The binder covers a surface of a Streptomyces Barstar family protein where helices and loops meet a strand. Leucine, valine and alanine side chains lie there alongside charged and polar ones.

Target sequence: MTEGPEVRGSHCRTALDLFAEWAEVLGFPEYFGHNWDAFEECLRTVTGSADGPLTVLVRDAGLLLVDEDPRQLATFLAIVDTVTQEAGFTLRSDQAA

The starting design is a helical minibinder of 69 residues: GNLTDEEAYELFKFFSPEEIVEVYIEIKEEIRENGNDDKEFFIQLFMKRRGFTYDEAALIVELILKIIQ

Structure prediction before any mutation:
């Protein structure tokens, strides 16, 4: 049962997988380039277009970017926080994965 | 805010991706709901909630607050 957008950490083990999962769940445009700069821009645009604050639930957060260099997760969080401050995005996590 | 390469490496040396994301979310929620950005408050919270030593809690809190600015 879907109560809002959810992304599956199991589908975000690499940066490319994360881009695909988030693009699918949030409806990023087909021209979305799979890189962090494009991800930030699309996240900002989708968040700004939402009717109210946009919250995304991450399931299995321990799998996020686990197959990438650790700096990728730090980059992801910096982008999420920037969009949180600028456009009202909220990240939540499922404690019981 | 951005972490240096050394800071990011240090964060992942001691903490899982899950812990890092969860601590980020908890800090943001506390700031949003209560206006509380006190570093020592978070250190004590995560020592109790997650069983971190003081040094572990101080490290993750310091680095997450740097990301948040």
């Amino acid at each position: 049962m879907t109560e809002g957008p959810e992304v599956r950490g199991s589908h975000c083990r690499t940066a490319l997988d994360l881009f695909a999962e988030w693009a699918e769940v949030l409806g990023f445009p087909e021209y979305f380039g799979h890189n962090w700069d494009a991800f930030e821009e699309c996240l900002r645009t989708v968040t700004g277009s939402a009717d109210g604050p946009l919250t995304v639930l991450v399931r299995d957060a321990g799998l996020l970017l686990v197959d990438e260099d650790p700096r990728q997760l730090a980059t992801f969080l910096a982008i999420v926080d920037t969009v949180t401050q600028e456009a009202g995005f909220t990240l939540r996590s499922d404690q019981a994965a | 805010g951005n972490l240096t390469d050394e800071e990011a490496y240090e964060l992942f040396k001691f903490f899982s991706p899950e812990e890092i994301v969860e601590v980020y979310i908890e800090i943001k929620e506390e700031i949003r709901e209560n206006g509380n950005d006190d570093k020592e408050f978070f250190i004590q919270l995560f020592m109790k909630r997650r069983g971190f030593t003081y040094d572990e809690a101080a490290l993750i809190v310091e680095l997450i607050l740097k990301i948040i600015q």

All structures here are modelled, and every verdict on binding is a prediction from the computed interface rather than a measurement. Mutations are always in the binder. Each mutant is made from, and compared with, the best design so far, called the incumbent.

Problem: What happens when helix 2 of the starting design receives P17V and E22N?

Solution: The mutant is predicted to bind far better, and it becomes the incumbent. P17 rests against the target's G62 and L73; valine keeps both and adds L64 and V66. Position 22 hydrogen-bonds to the target's S93 before and after. Fuller coverage of a hydrophobic patch is the likely benefit, although the two mutations are not tested separately.

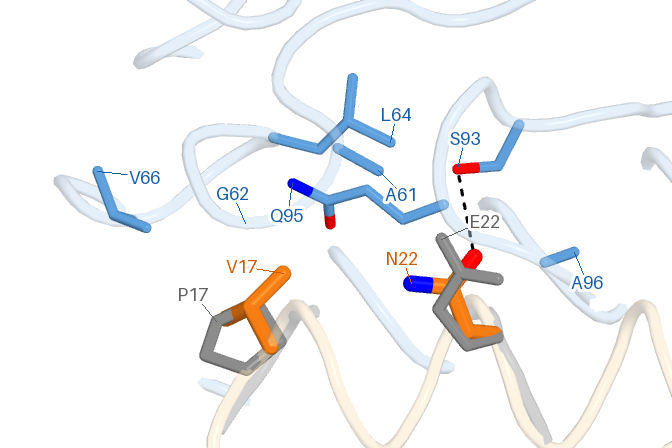
P17V and E22N near target G62, L64, V66 and S93, with old side chains in gray, new ones in orange and target residues in blue. Each close-up shows one of several predicted models, with close polar atoms joined by dashes; a bond that most other predictions lack is treated as absent in the text.

Problem: How does I20V, which shortens a helix 2 side chain by one carbon, affect the complex?

Solution: Computed binding is about the same, and the incumbent stays. Isoleucine packs against the target's L73, whereas valine only grazes L73 and L77. Looser packing here appears tolerable.

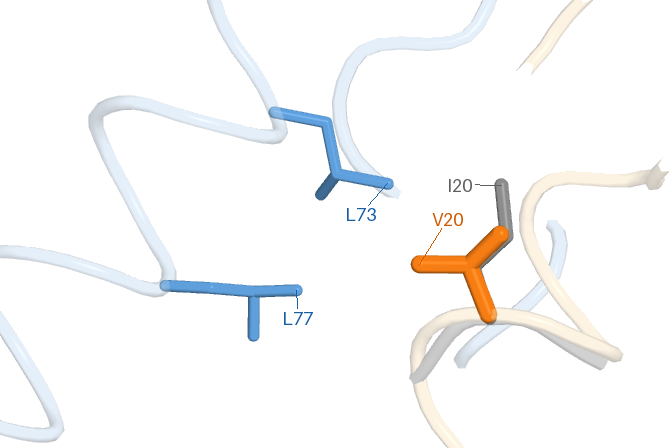
I20V beside target L73 and L77.

Problem: What comes of two new tyrosines, N2Y in the N-terminal loop and N22Y in helix 2?

Solution: The modelled interaction gets weaker, so neither is kept. Position 2 lies against the target's A78 either way. At position 22, the hydrogen bond to target S93 gives way to a glancing contact with Q95. The bulky ring may fit poorly there, but N2Y could also contribute.

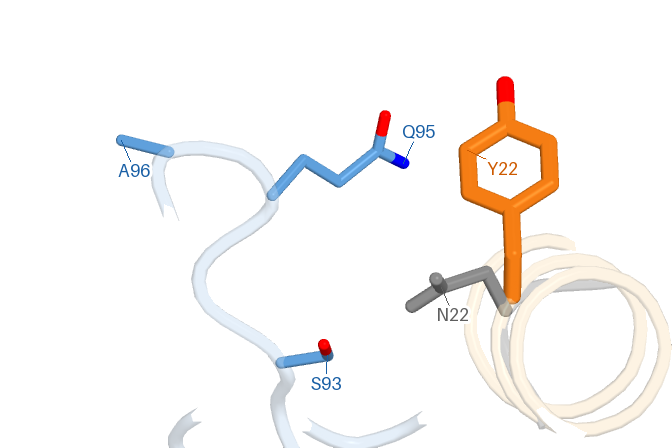
N22Y with target S93, Q95 and A96.

Problem: K28R exchanges one positive residue for another in helix 2. Does it matter?

Solution: Computed binding goes up, and R28 joins the incumbent. Both residues form a salt bridge with the target's D81. Arginine's longer reach and flat guanidinium group may engage the carboxylate more favorably. The gain comes even though binder I67 loses contact with target A78.

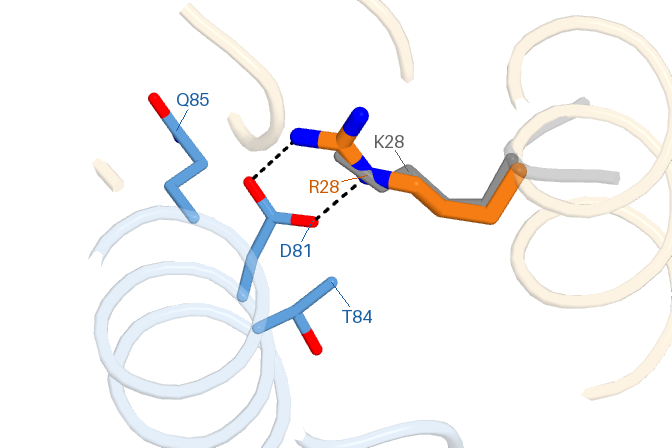
K28R with target D81, T84 and Q85.

Problem: What is the effect of I64L, which moves a side-chain branch in helix 4?

Solution: Predicted binding hardly changes, so I64 remains. Isoleucine has no consistent contact with the target, and leucine merely brushes its L77. Binder E18 and N22 pick up contacts with target G62 and Q95, respectively, without evident benefit.

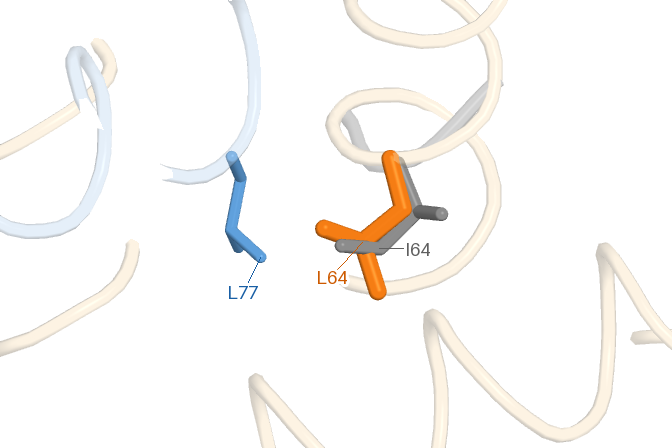
I64L near target L77.

Problem: F12I replaces an aromatic ring in helix 1 with a branched side chain. How does the mutant compare?

Solution: It is about as good a predicted binder as the incumbent, which stays. Phenylalanine meets the target's P70 and L73, while isoleucine reaches only P70. Binder V21 also loses target L73, and binder L3 gains target A74. The ring seems dispensable despite its place in the interface.

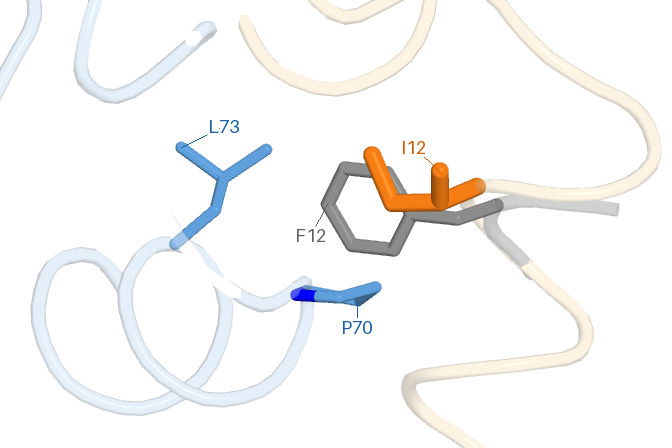
F12I beside target P70 and L73.

Problem: What does N22M do in helix 2?

Solution: The modelled interaction holds about level, and N22 is retained. Methionine gives up the hydrogen bond to the target's S93 and instead leans on S93 and Q95. Binder V17, E18 and E26 also gain contacts. The added packing may offset the lost bond.

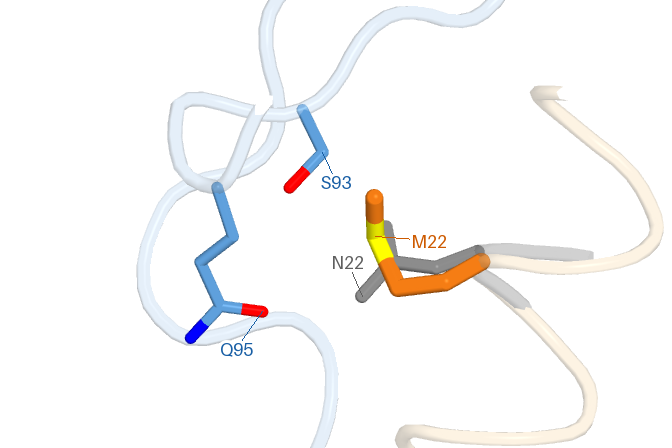
N22M with target S93 and Q95.

Problem: How does N22Y fare when paired with Q69R at the binder's C-terminus?

Solution: This mutant is predicted to bind worse and is set aside. Tyrosine loses the hydrogen bond to target S93, though it now lies along Q95, A96 and A97 and bonds to the A97 backbone. Binder position 69 only skims target Q85 with either residue. Both N22Y mutants fall behind, which casts suspicion on the tyrosine without isolating it. Extra contacts need not mean a better fit.

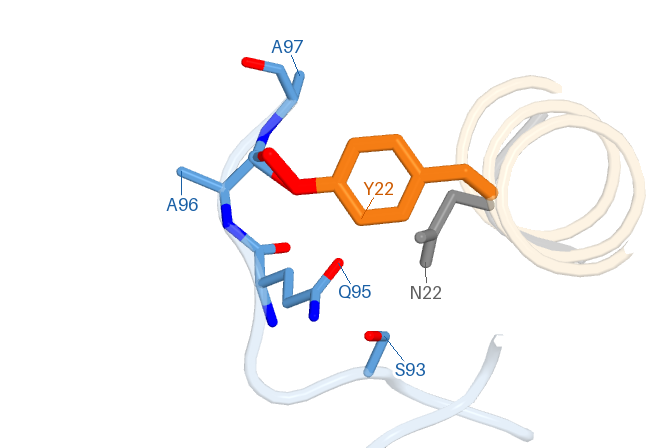
N22Y with target S93, Q95, A96 and A97.

Problem: What follows from I67W in helix 4 together with Q69L at the chain's end?

Solution: Computed binding goes down sharply, and the incumbent stands. Tryptophan keeps isoleucine's contact with target L77 and adds A78, while leucine loses a faint touch on target Q85. Despite some new packing elsewhere, binder D5 loses its salt bridge to target R71, and binder Y9 its hydrogen bond to target D69. The large ring may shift how the binder sits, though neither mutation can be blamed alone.

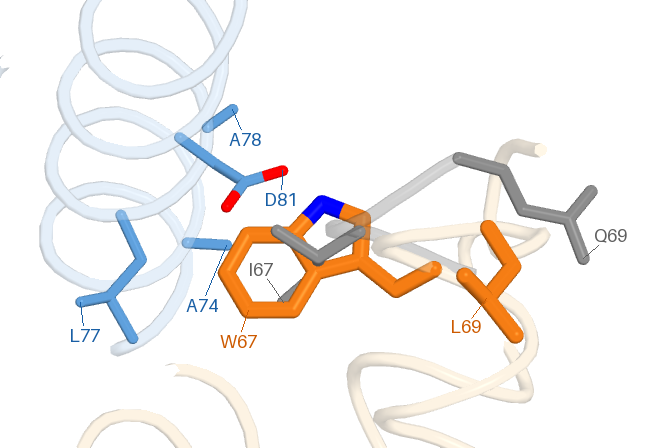
I67W and Q69L with target A74, L77, A78 and D81.

Problem: Helix 2 receives V17P and E26D. What is the result?

Solution: The mutant is a poorer predicted binder and is dropped. Valine contacts the target's G62, L64 and L73, but proline keeps only G62, and binder I20 and V21 lose leucine contacts too. Shortening E26 removes its light touch on target A96 and A97. Together with the first mutant, this suggests that valine suits the hydrophobic patch better than proline, although both comparisons include a second mutation.

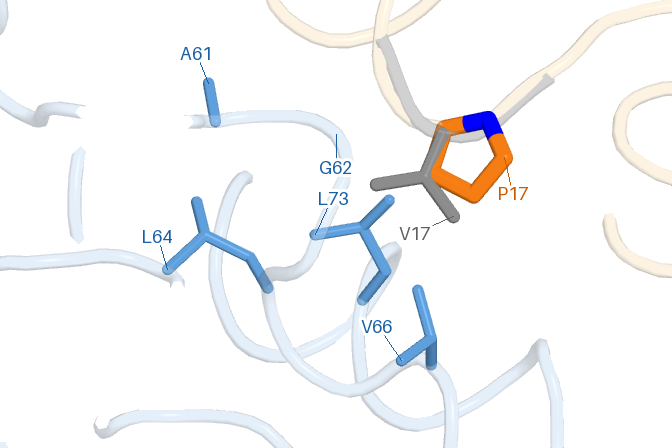
V17P with target G62, L64, V66 and L73.

Problem: How does the complex respond to Y24F and I25S, neighbors in helix 2?

Solution: The pair is predicted to destabilize the complex greatly, so neither is carried forward. Phenylalanine still packs against the target's L77, V80 and D81, but lacks the hydroxyl that bonds to D81. Isoleucine spans target strand residues L91, R92 and S93, whereas the small, polar serine scarcely reaches L91. The lost bond, the lost packing or both could be responsible.

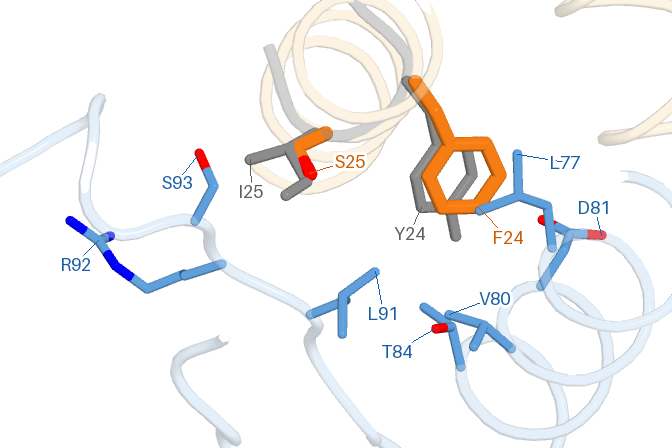
Y24F and I25S with target L77, V80, D81, L91, R92 and S93.

Problem: What about G1M at the N-terminus combined with Y24H?

Solution: The modelled interaction gets much weaker, leaving the incumbent in place. Position 1 has only marginal contact with target A78 in both designs. Histidine keeps target L77 and a hydrogen bond to D81 but loses V80, and binder Y9 lets go of target D69 and P70. If position 24 is the cause, a hydrogen bond alone seems insufficient, and tyrosine's reach and ring packing probably matter too.

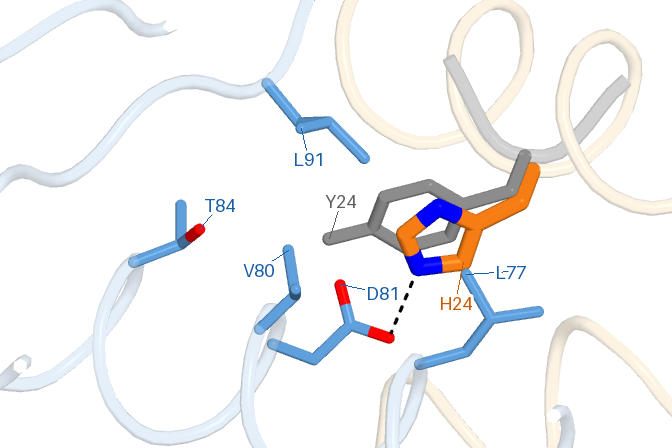
Y24H with target L77, V80 and D81.

Problem: V17R places a long, charged side chain in helix 2. How does it perform?

Solution: It is predicted to bind worse, so valine stays. Arginine contacts the target's G62, V66 and L73 and hydrogen-bonds to the backbone of its L65 and E68. However, binder positions 17 and 21 both lose target L64, and binder I20 loses target L73. The new polar bonds apparently do not repay the disrupted hydrophobic packing.

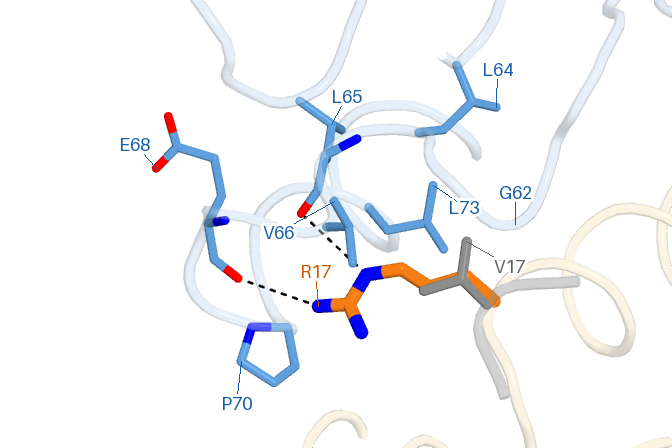
V17R with target G62, L64, L65, V66, E68 and L73.

Problem: What happens with F12G and K13R, side by side in helix 1?

Solution: The mutant is a better predicted binder, and both mutations enter the incumbent. Glycine gives up the ring's packing on target P70 and L73, retaining only a trace of contact with P70. Neither residue at position 13 steadily meets the target. Elsewhere, binder V17 gains target V66 and binder I67 gains target A78. The binder may settle differently, but the local contacts do not explain the gain or show which mutation supplies it.

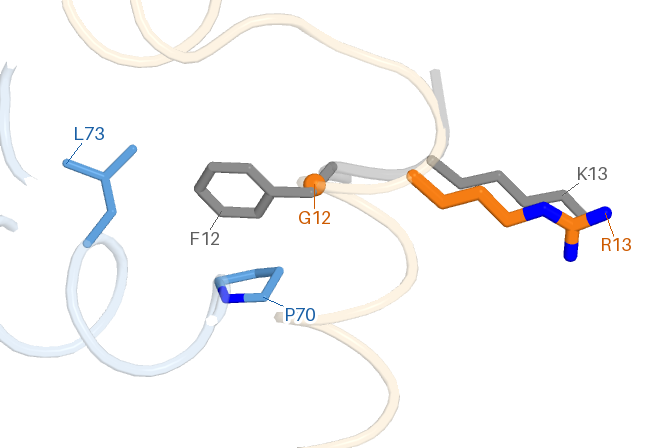
F12G and K13R near target P70 and L73.

Problem: What is the effect of I20P with E29Y, both in helix 2?

Solution: Computed binding goes down, and the incumbent is unchanged. Position 20 still rests on target L73, and position 29 has no stable target contact before or after. Binder L11 gains target A74, but the polar links from binder D5 and Y9 to target R71 and D69, respectively, break. Proline lacks the backbone NH that a helix uses for hydrogen bonding, so distortion is plausible, though E29Y may share the blame.

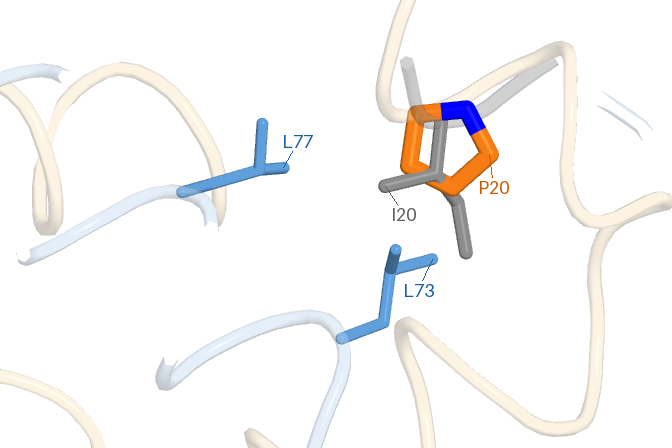
I20P beside target L73 and L77.

Problem: Y9H swaps one polar ring for another in helix 1. Where does that leave the design?

Solution: Predicted binding is essentially unchanged, and Y9 is kept. Histidine preserves the packing against the target's D69, P70 and R71 and the hydrogen bond to D69, losing the bond to R71. Binder R28 also gains target T84. The smaller ring seems to do most of the same work.

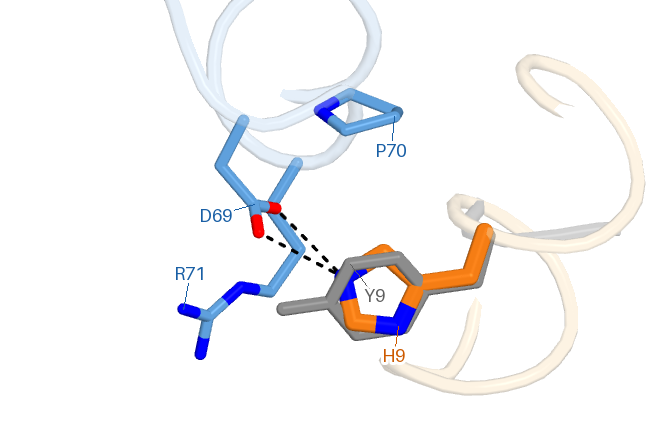
Y9H with target D69, P70 and R71.

The best design overall is the incumbent carrying F12G, K13R, P17V, E22N and K28R. It is predicted to bind far better than the start, and its interface is modelled with confidence.

Final sequence: GNLTDEEAYELGRFFSVEEIVNVYIEIREEIRENGNDDKEFFIQLFMKRRGFTYDEAALIVELILKIIQ

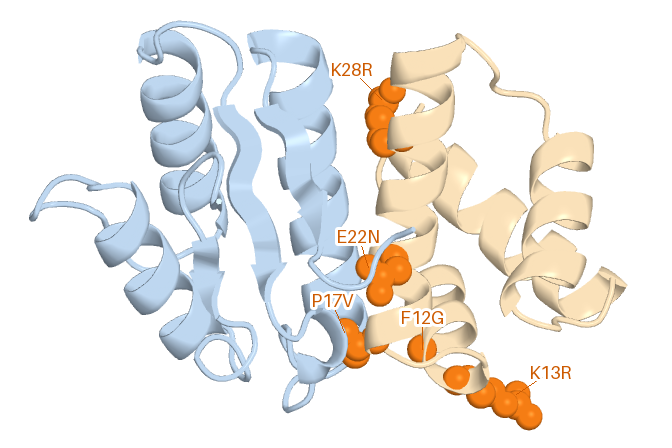
The whole final complex, with the target in pale blue, the binder in pale orange and side chains that differ from the start as orange spheres.

The predictions favor a binder whose helix 2 carries most of the interface. They prefer a compact hydrophobic residue, valine, at position 17, which works with I20 and V21 to cover the patch around target L64, V66 and L73. Paired mutations point to tyrosine at 24, packing on target L77 and V80 while bonding to D81, and to isoleucine at 25 against the target's strand. Arginine is favored over lysine at 28, opposite target D81. Position 22 accepts asparagine or methionine beside target S93.

On the flanks, the favored design keeps D5 paired with target R71, a hydrogen-bonding ring at 9 beside target D69, and I67 and I68 against the target helix running from L77 to Q85. Position 12 needs no large side chain, and conservative swaps at binder positions 20 and 64 are tolerated.

The predictions argue against arginine at 17. With less certainty, because these mutations come in pairs, they also disfavor proline at 17 or 20, tyrosine at 22, phenylalanine or histidine at 24, serine at 25 and tryptophan at 67.